User: What is the target here, and where on it does the binder sit?

Advisor: The target is a Pyruvate/ketoisovalerate oxidoreductase catalytic domain-containing protein from Alphaproteobacteria, and the sequence may be just one domain of it. The site is mostly greasy in the middle, with Leu18, Ile154, Pro156, Phe159 and Leu162. Around that lie positive charges from Lys21, Arg45, Arg125 and Lys158, and one notable negative charge, Asp165. The binding verdicts I give are computed, resting on how the interface looks in predicted structures; nothing is measured, the structures included.

User: Here are the sequences I'm starting from.
Target: MKTFEMRFSGAGGQGLQLCAKIFSRALTGEGYHVSMSQSYEPTSRGGLSRADIVAGDGTPDYPLTTDLDTVLILDQAAAEASDGLIRDDAMVIVDPRRTKSPPQGKFKVIELPLSETAISLGSERITNVVATGVIAELSDDIKLEIVEDALRAISPKKFLQLNMDALQAGVDLARGVKAA
Starting binder, 72 residues: SGKEYTEEELKEMYERLLKKAREVVKKRGLPISDEQIKEAIKFFVNVAKVRGIEYDDDEKMVLDIFFMKGLL

Modelled complex:
């Protein structure tokens, strides 16, 4: 069974559940069996928040993450939360403005100006969707088009253009990494 | 370009949506704190300022805001 594991992590109020909902819808639409989990502690300002996905071509035997393939870290509060769970060949995406000391290991840490990009689009609070675009473009296992379709399907009408602009901005950042 | 809001219009928008959001949370028994409500409405008012977003249904707008903030 082929599976892959994603973690969207940061601080409370950064909308990490929305990232998981977007990818869960996209992957389910492609026929993956998707299990979602999240940290259930009362949300506090500046505290750890995370949402996880386990996706496979069959029903996963174990619904919790054990070897993460992709990790998003939007805030220093989450920098150590995945210690010991990140695969050697994983992609770890961070925002150096919000995460000064990212985790270190054999995995690749990709630093991108996620929050600065979100601010330019209207609010730092859309950083999660910018990051979604980065991950969609950098992931070999996920087609960008299915993520775009999932975002269109779940976006409230008044947020649709903002969300699509934010996704594209993330895609553009990722393409800059690939061209280097 | 979208609508350009004055500061007075943004303040009125904030107060109107905050009042509606508190009503929605109470009516529906949502587990959303007053601080989460204030932060969610501030998020939208700032987006509306920068992007020129208009709306015509306060309750629908509040629910969409809560969805975007992961509160629904």
């Amino acid at each position: 069974m082929k599976t892959f594991e994603m973690r969207f992590s940061g601080a409370g109020g950064q909308g990490l559940q929305l990232c998981a909902k977007i990818f869960s819808r996209a992957l389910t639409g492609e026929g993956y069996h998707v299990s979602m989990s999240q940290s259930y502690e009362p949300t506090s300002r500046g505290g750890l928040s995370r949402a996880d996905i386990v996706a496979g071509d069959g029903t996963p035997d174990y619904p919790l993450t054990t070897d993460l393939d992709t990790v998003l870290i939007l805030d220093q509060a989450a920098a150590e939360a995945s210690d010991g769970l990140i695969r050697d060949d994983a992609m770890v995406i961070v925002d150096p403005r919000r995460t000064k000391s990212p985790p270190q290991g054999k995995f690749k840490v990709i630093e991108l100006p996620l929050s600065e990009t979100a601010i330019s689009l209207g609010s730092e609070r859309i950083t999660n969707v910018v990051a979604t675009g980065v991950i969609a473009e950098l992931s070999d296992d996920i087609k960008l088009e299915i993520v775009e379709d999932a975002l269109r399907a779940i976006s409230p009408k008044k947020f649709l253009q903002l969300n699509m602009d934010a996704l594209q901005a993330g895609v553009d950042l990722a393409r800059g990494v690939k061209a280097a | 370009s979208g609508k350009e809001y004055t500061e007075e219009e943004l303040k009125e928008m904030y107060e109107r949506l905050l009042k509606k959001a508190r009503e929605v949370v109470k009516k529906r028994g949502l587990p959303i704190s007053d601080e989460q409500i204030k932060e969610a409405i501030k998020f939208f008012v700032n987006v509306a300022k920068v992007r020129g977003i208009e709306y015509d249904d306060d309750e629908k707008m509040v629910l969409d805001i809560f969805f975007m903030k992961g509160l629904l």
How does this binder hold on?

Advisor: Through its second and third helices and the loop between them. In the model, the binder's Phe43, Phe44, Val47 and Arg51 line one side, while Met61, Asp64, Ile65, Phe67, Met68 and Lys69 line the other. The target's Phe159 touches many of them. This is the first running best, and each swap is judged against whichever design holds that place.

User: Start with Asp57Leu, in the loop between those helices. Is tighter or looser binding predicted?

Advisor: Tighter, by prediction, so Leu57 is carried forward. Neither Asp57 nor Leu57 has a steady contact with the target, so the residue itself doesn't explain the gain. What does change is next door: the binder's Asp56 now forms a salt bridge with the target's Lys158. Possibly, removing one of several crowded acids leaves Asp56 freer to pair with that lysine, but that is an inference.

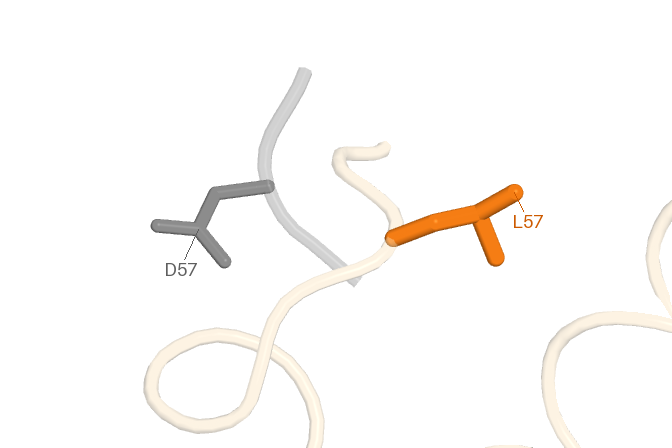
Close-up of Asp57Leu, with the old side chain gray and the new one orange, the old binder laid onto the new pose, and no target residue near enough to be drawn. Throughout, dashed lines are the polar contacts of just the one model drawn; a bond that most other predictions lack is treated as absent in the text.

User: Next, Asn46Ser on helix 2. Is it predicted to help or hurt?

Advisor: It helps, according to the prediction, and Ser46 joins Leu57 in the running best. The contacts don't say why: both Asn46 and Ser46 only graze the target's Gly122 and Ser123. Serine is the smaller of two polar side chains, so it may simply sit more easily against this part of the target.

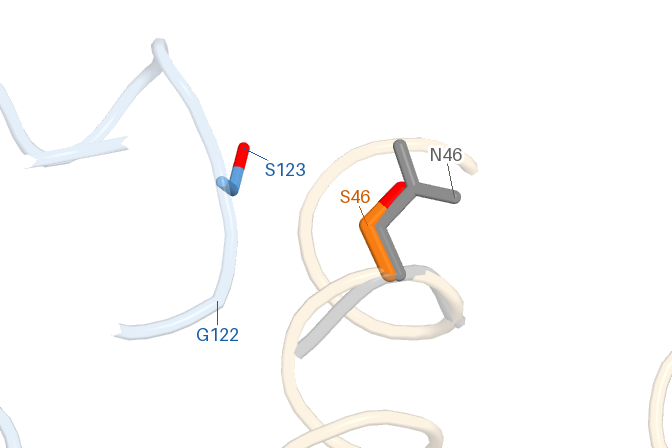
Close-up of Asn46Ser beside the target's Gly122 and Ser123.

User: True or false: with Phe43Leu, also on helix 2, the binder is predicted to bind the target less well than the running best.

Advisor: True; it is predicted to bind far less well, and Phe43 stays. That phenylalanine lies against the target's Ser123, Arg125 and Phe159. With leucine, the model gives no placement for the side chain that can be trusted. Leucine is still greasy but has no aromatic ring, so the likely loss is the broad, flat face that covered those three residues.

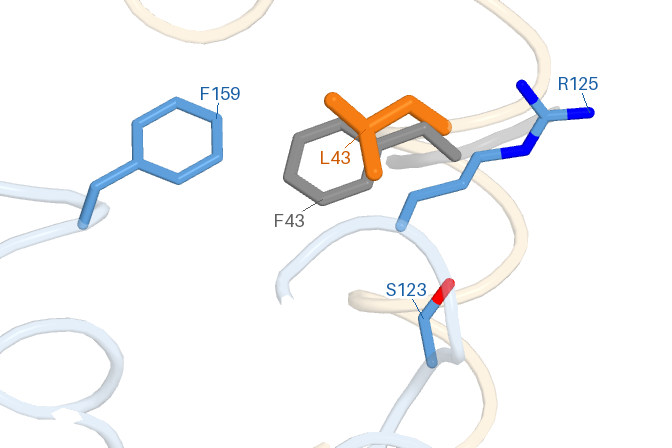
Close-up of Phe43Leu beside the target's Ser123, Arg125 and Phe159.

User: If it isn't too much trouble, could you tell me whether Glu35Gln, near the start of helix 2, is likely to hurt the interaction with the target?

Advisor: No, the predicted interaction stays about the same. With nothing gained, the running best keeps Glu35. The glutamate makes only light contact with the target's Arg45, and glutamine makes no steady contact at all. Opposite charges should attract here, but the pairing looks too loose for its loss to matter much.

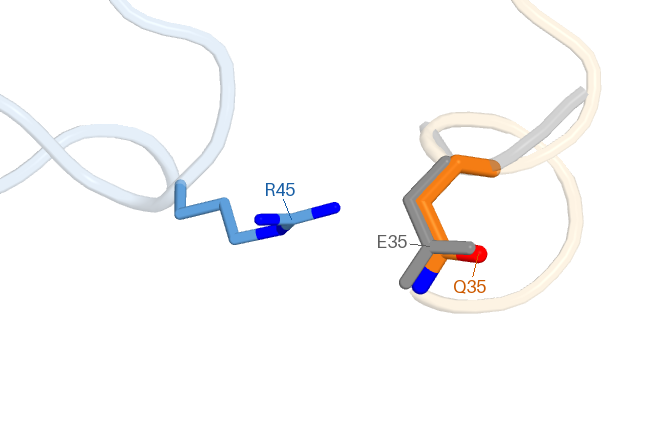
Close-up of Glu35Gln beside the target's Arg45.

User: Back to position 43. Is Phe43Ser predicted to be favourable or unfavourable for binding?

Advisor: Unfavourable, and by a large margin in the prediction, so Phe43 stays again. The contacts with Ser123, Arg125 and Phe159 on the target have no dependable replacement, because Ser43 isn't placed with confidence. Serine is small and polar, leucine is mid-sized and greasy, and both do badly. What they share is the missing aromatic ring, which is probably what this spot needs.

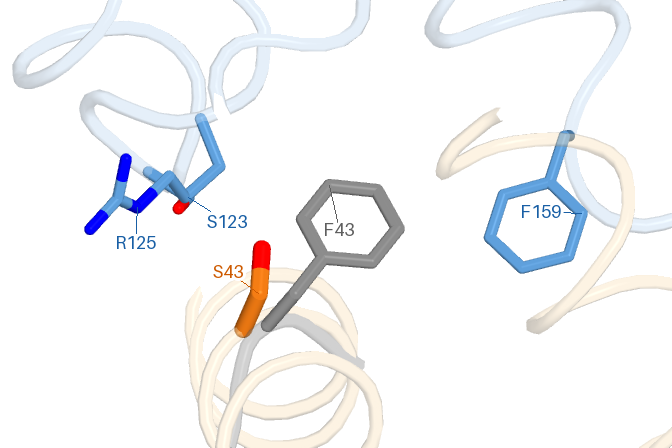
Close-up of Phe43Ser beside the target's Ser123, Arg125 and Phe159, with the variant laid onto the earlier design's pose.

User: Does Glu54Tyr, in the loop, raise, lower or preserve predicted binding to the target?

Advisor: It lowers it a great deal, so the running best holds on to Glu54. That residue's backbone hydrogen-bonds to the target's Lys158; with Tyr54 the bond is gone and only a light touch remains. The binder's Met68 picks up contact with the target's Leu18, which evidently doesn't compensate. A bulky ring probably fits poorly where the loop's backbone has to come close.

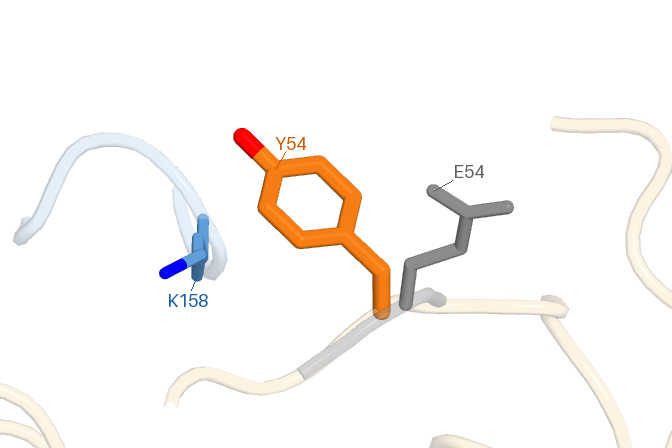
Close-up of Glu54Tyr beside the target's Lys158.

User: Is tighter or looser binding predicted after Phe44Leu, on helix 2?

Advisor: Looser, with a large predicted drop; Phe44 remains. The contact list is puzzling, since Leu44 still rests on the target's Phe159, as Phe44 does. Nearby, Phe43 reaches Leu162, Ser46 settles on Ser123, and Val47 gains a backbone hydrogen bond with Gly122. Against that, Glu54 loses its backbone bond to Lys158. One plausible reason for the drop is that leucine can't offer Phe159 a ring-to-ring contact.

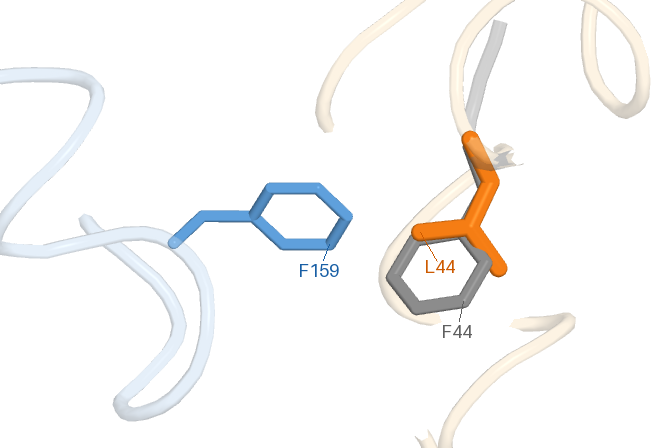
Close-up of Phe44Leu beside the target's Phe159.

User: And Asp56Trp, in the loop: does the prediction say it helps or hurts?

Advisor: It hurts, severely by prediction, and Asp56 is kept. The aspartate's salt bridge with the target's Lys158 disappears, and Trp56 only brushes that lysine. Two neighbours suffer as well: Glu54 loses its backbone hydrogen bond to Lys158, and Met61 comes away from Phe159. Tryptophan has no negative charge to offer a lysine, which likely accounts for part of the damage.

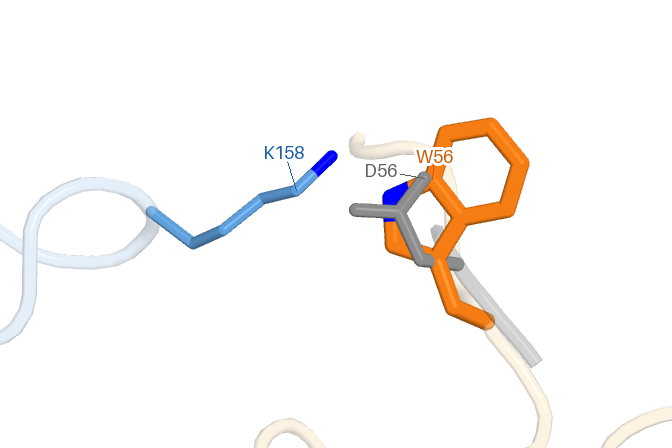
Close-up of Asp56Trp beside the target's Lys158.

User: True or false: with Phe67Glu, on helix 3, the binder is predicted to bind less well than the running best.

Advisor: True, and the predicted gap is large, so Phe67 stays in place. The phenylalanine nestles among the target's Leu18, Ile154 and Pro156. Glu67 leaves all three and just grazes Lys21, while Met61 loses its hold on Phe159. A charged side chain is a poor match for a greasy patch, and a light touch on a lysine doesn't seem to repay the loss.

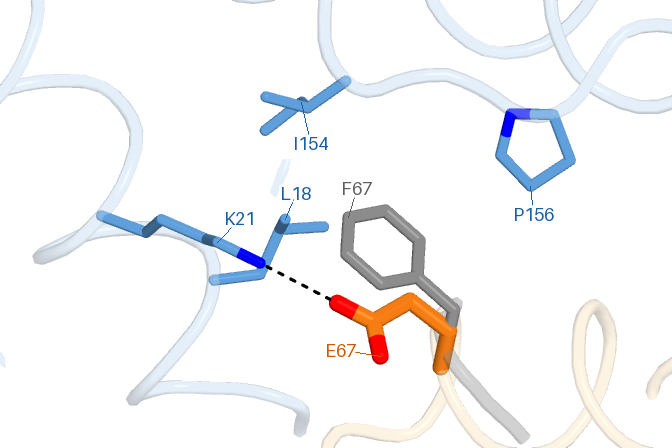
Close-up of Phe67Glu beside the target's Leu18, Lys21, Ile154 and Pro156.

User: Could you let me know, if it isn't too much trouble, whether Ser46Phe is likely to hurt the interaction?

Advisor: Yes, the prediction is that it hurts it badly, and Ser46 stays. Oddly, contact increases: Phe46 presses on the target's Gly122 and Ser123, where Ser46 only skims them. So more touching isn't better touching here. The likely problem is size, with a large ring forced into a spot that suits a small side chain.

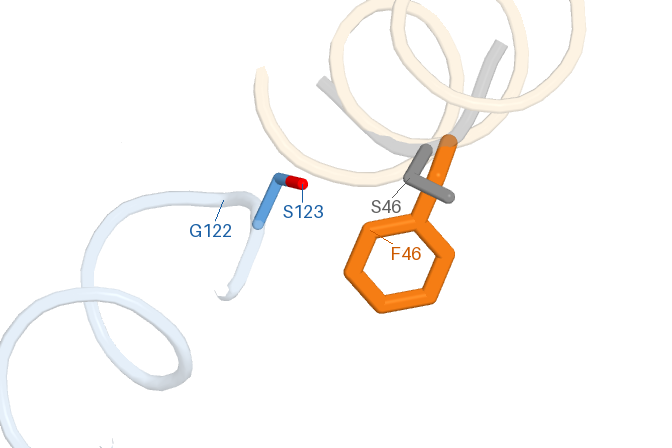
Close-up of Ser46Phe beside the target's Gly122 and Ser123.

User: Returning to position 44, is Phe44Asn favourable or unfavourable for predicted binding?

Advisor: Unfavourable, again by a wide predicted margin, so Phe44 is retained. Asn44 hardly reaches the target's Phe159, and a new contact between the binder's Met68 and Leu18 doesn't rescue the design. Leucine keeps its contact with Phe159 and asparagine mostly loses it, yet both fare far worse. The aromatic ring is what neither can supply.

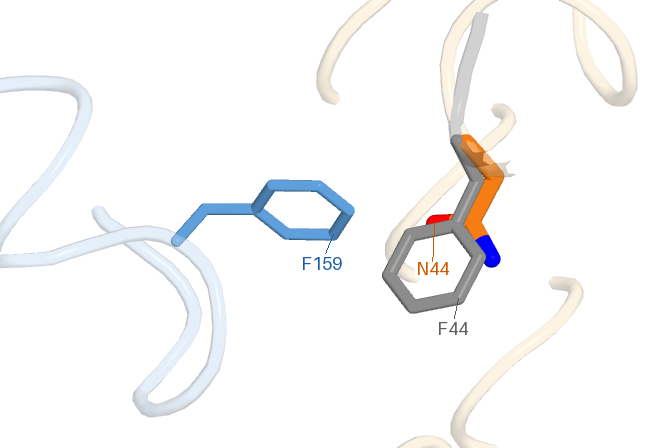
Close-up of Phe44Asn beside the target's Phe159.

User: Does Asp64Tyr, on helix 3, raise, lower or preserve predicted binding?

Advisor: It lowers it sharply, and the running best keeps Asp64. The aspartate sits snugly against the target's Pro156 and Phe159, whereas the model can't place Tyr64 reliably. Tyrosine is much larger, so crowding is a reasonable guess, though without a dependable pose it can't be confirmed.

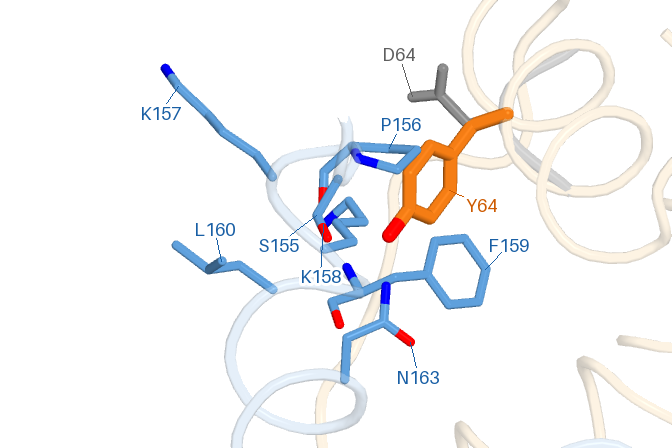
Close-up of Asp64Tyr beside the target's Ser155, Pro156, Lys157, Lys158, Phe159, Leu160 and Asn163, with the variant laid onto the earlier design's pose.

User: What about Met68Val on helix 3, is predicted binding tighter or looser?

Advisor: Looser, and much so in the prediction; Met68 is kept. Methionine lies against the target's Phe159 and Asn163. Valine still meets Phe159 and adds Pro156, but it no longer touches Asn163. Both side chains are greasy, so the difference is probably reach: valine is shorter and fills less of the space.

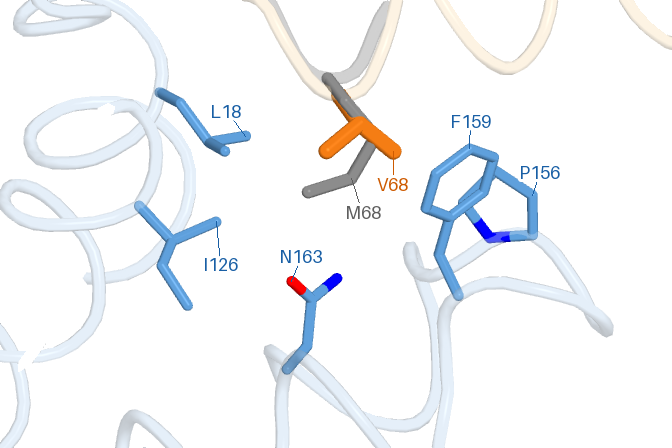
Close-up of Met68Val beside the target's Leu18, Ile126, Pro156, Phe159 and Asn163.

User: Arg51Lys keeps the positive charge on helix 2. Is it predicted to help or hurt?

Advisor: It hurts, with a large predicted loss, so Arg51 stays. Lys51 keeps the salt bridge with the target's Asp165 and the contact with Leu162. What goes missing is the hydrogen bond from arginine's side chain to the backbone of Leu121. Arginine can make more hydrogen bonds at once than lysine, so charge alone is probably not enough here.

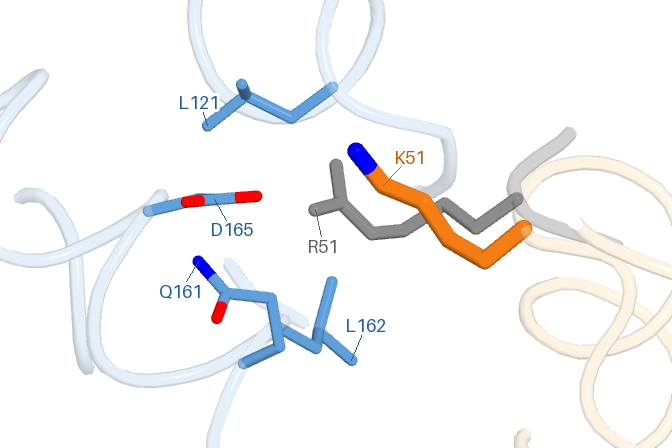
Close-up of Arg51Lys beside the target's Leu121, Gln161, Leu162 and Asp165.

User: True or false: with Ile53Arg, in the loop, the binder is predicted to bind less well than the running best.

Advisor: True, it is predicted to be far weaker, and Ile53 remains. The isoleucine only lightly touches the target's Lys158, and Arg53 has no placement worth trusting. A likely reason is charge: arginine brings a second positive group close to a lysine, and the two should repel.

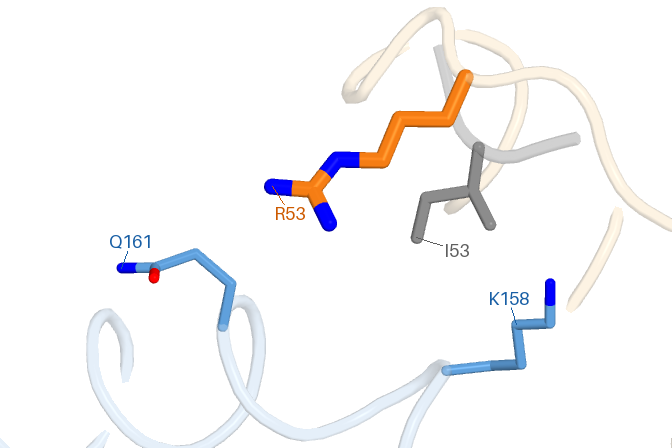
Close-up of Ile53Arg beside the target's Lys158 and Gln161.

User: If it's not too much trouble, is Gly70Lys, just after helix 3, likely to hurt the interaction with the target?

Advisor: Yes, the model expects serious harm, so Gly70 is kept. Glycine makes only slight contact with the target's Gln17, and Lys70 can't be placed with confidence, so the contacts explain little. Glycine has no side chain, and a long one may simply lack room here.

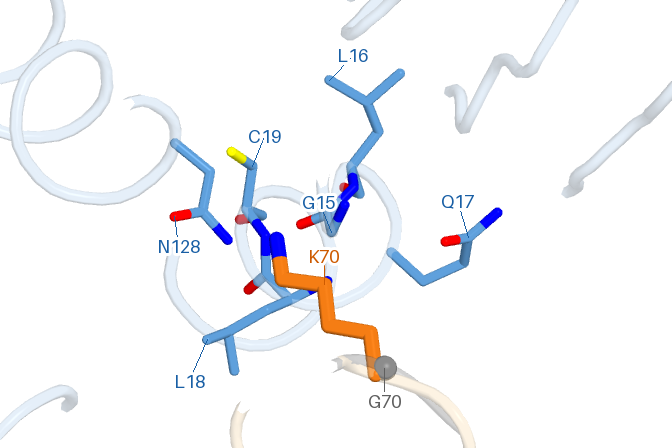
Close-up of Gly70Lys beside the target's Gly15, Leu16, Gln17, Leu18, Cys19 and Asn128, with the variant laid onto the earlier design's pose.

User: Is Lys69Gln, at the end of helix 3, predicted to be favourable or unfavourable?

Advisor: Favourable, by a large predicted margin, so Gln69 enters the running best alongside Ser46 and Leu57. Lys69 hydrogen-bonds to the backbone of the target's Gly13, but it also sits near Arg125, another positive charge. Gln69 gives up the Gly13 bond and instead hydrogen-bonds to Arg125, both side chain and backbone, while resting against it. Val47 also meets Gly122, and Met68 reaches Leu18. The likeliest reason is that a neutral, polar side chain swaps repulsion for attraction.

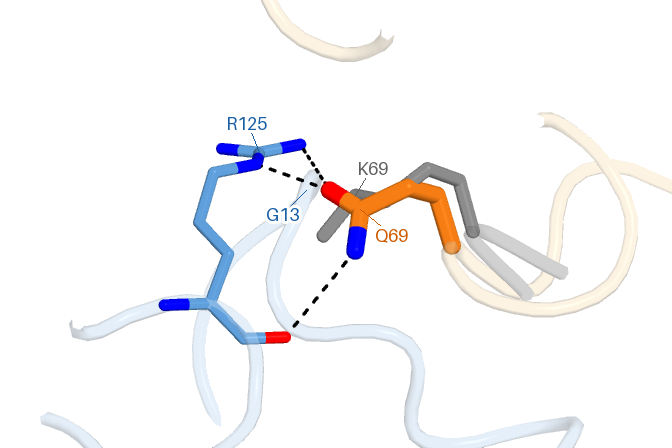
Close-up of Lys69Gln beside the target's Gly13 and Arg125.

User: And Met68Asp: does it raise, lower or preserve predicted binding?

Advisor: It lowers it greatly, and Met68 stays. In the running best, methionine touches the target's Leu18, Phe159 and Asn163; Asp68 has no reliable placement. Valine is too short and aspartate is both short and charged, so neither replaces a long, greasy side chain at this spot.

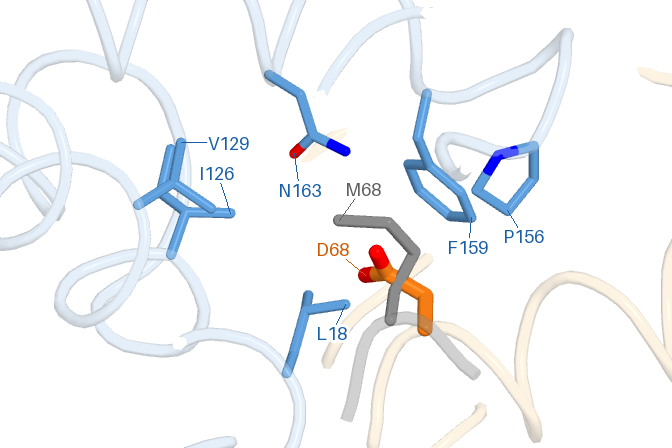
Close-up of Met68Asp beside the target's Leu18, Ile126, Val129, Pro156, Phe159 and Asn163.

User: So which design comes out best overall?

Advisor: The one carrying Asn46Ser, Asp57Leu and Lys69Gln, which is predicted to bind far better than the starting binder. Whether it binds in reality is unknown.
Final binder: SGKEYTEEELKEMYERLLKKAREVVKKRGLPISDEQIKEAIKFFVSVAKVRGIEYDLDEKMVLDIFFMQGLL

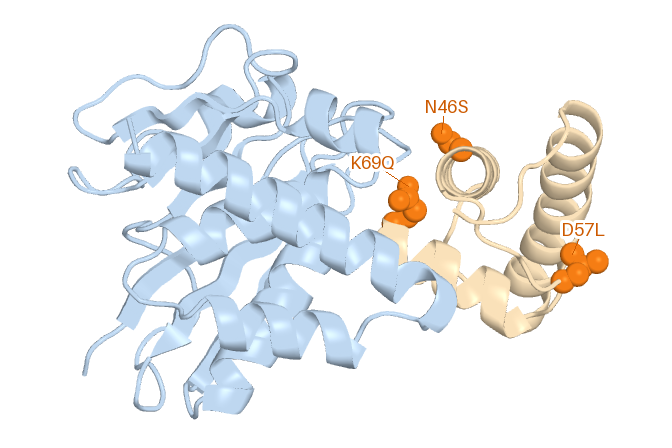
The whole final complex, with the target pale blue, the binder pale orange, and the side chains that differ from the start shown as orange spheres.

User: What does this target want from a binder, then?

Advisor: Above all, the predictions favor aromatic rings at 43 and 44, facing the target's Phe159, since neither a greasy nor a polar replacement does the job at either position. On helix 3 they favor a greasy, aromatic Phe67 against Leu18, Ile154 and Pro156, and a long, greasy Met68 beside it; acids fail at both.

Polar groups need to match their partners. Arg51 suits Asp165 and its surroundings better than lysine does. Near Arg125, a neutral, hydrogen-bonding Gln69 is favored over a positive lysine. Around Lys158, the predictions favor keeping Asp56, and they disfavor an arginine at 53. Glu35, by contrast, can lose its charge at little predicted cost.

Size matters where the fit is close. Serine is favored at 46 over both asparagine and phenylalanine. Large replacements at 54, 64 and 70 all do badly, though only one was tried at each, so crowding there is a guess. Leu57 helps without touching the target, for reasons that stay uncertain.

What to avoid, then, is charge in the greasy center, positive charge beside Arg125 or Lys158, and bulk added merely to gain contact.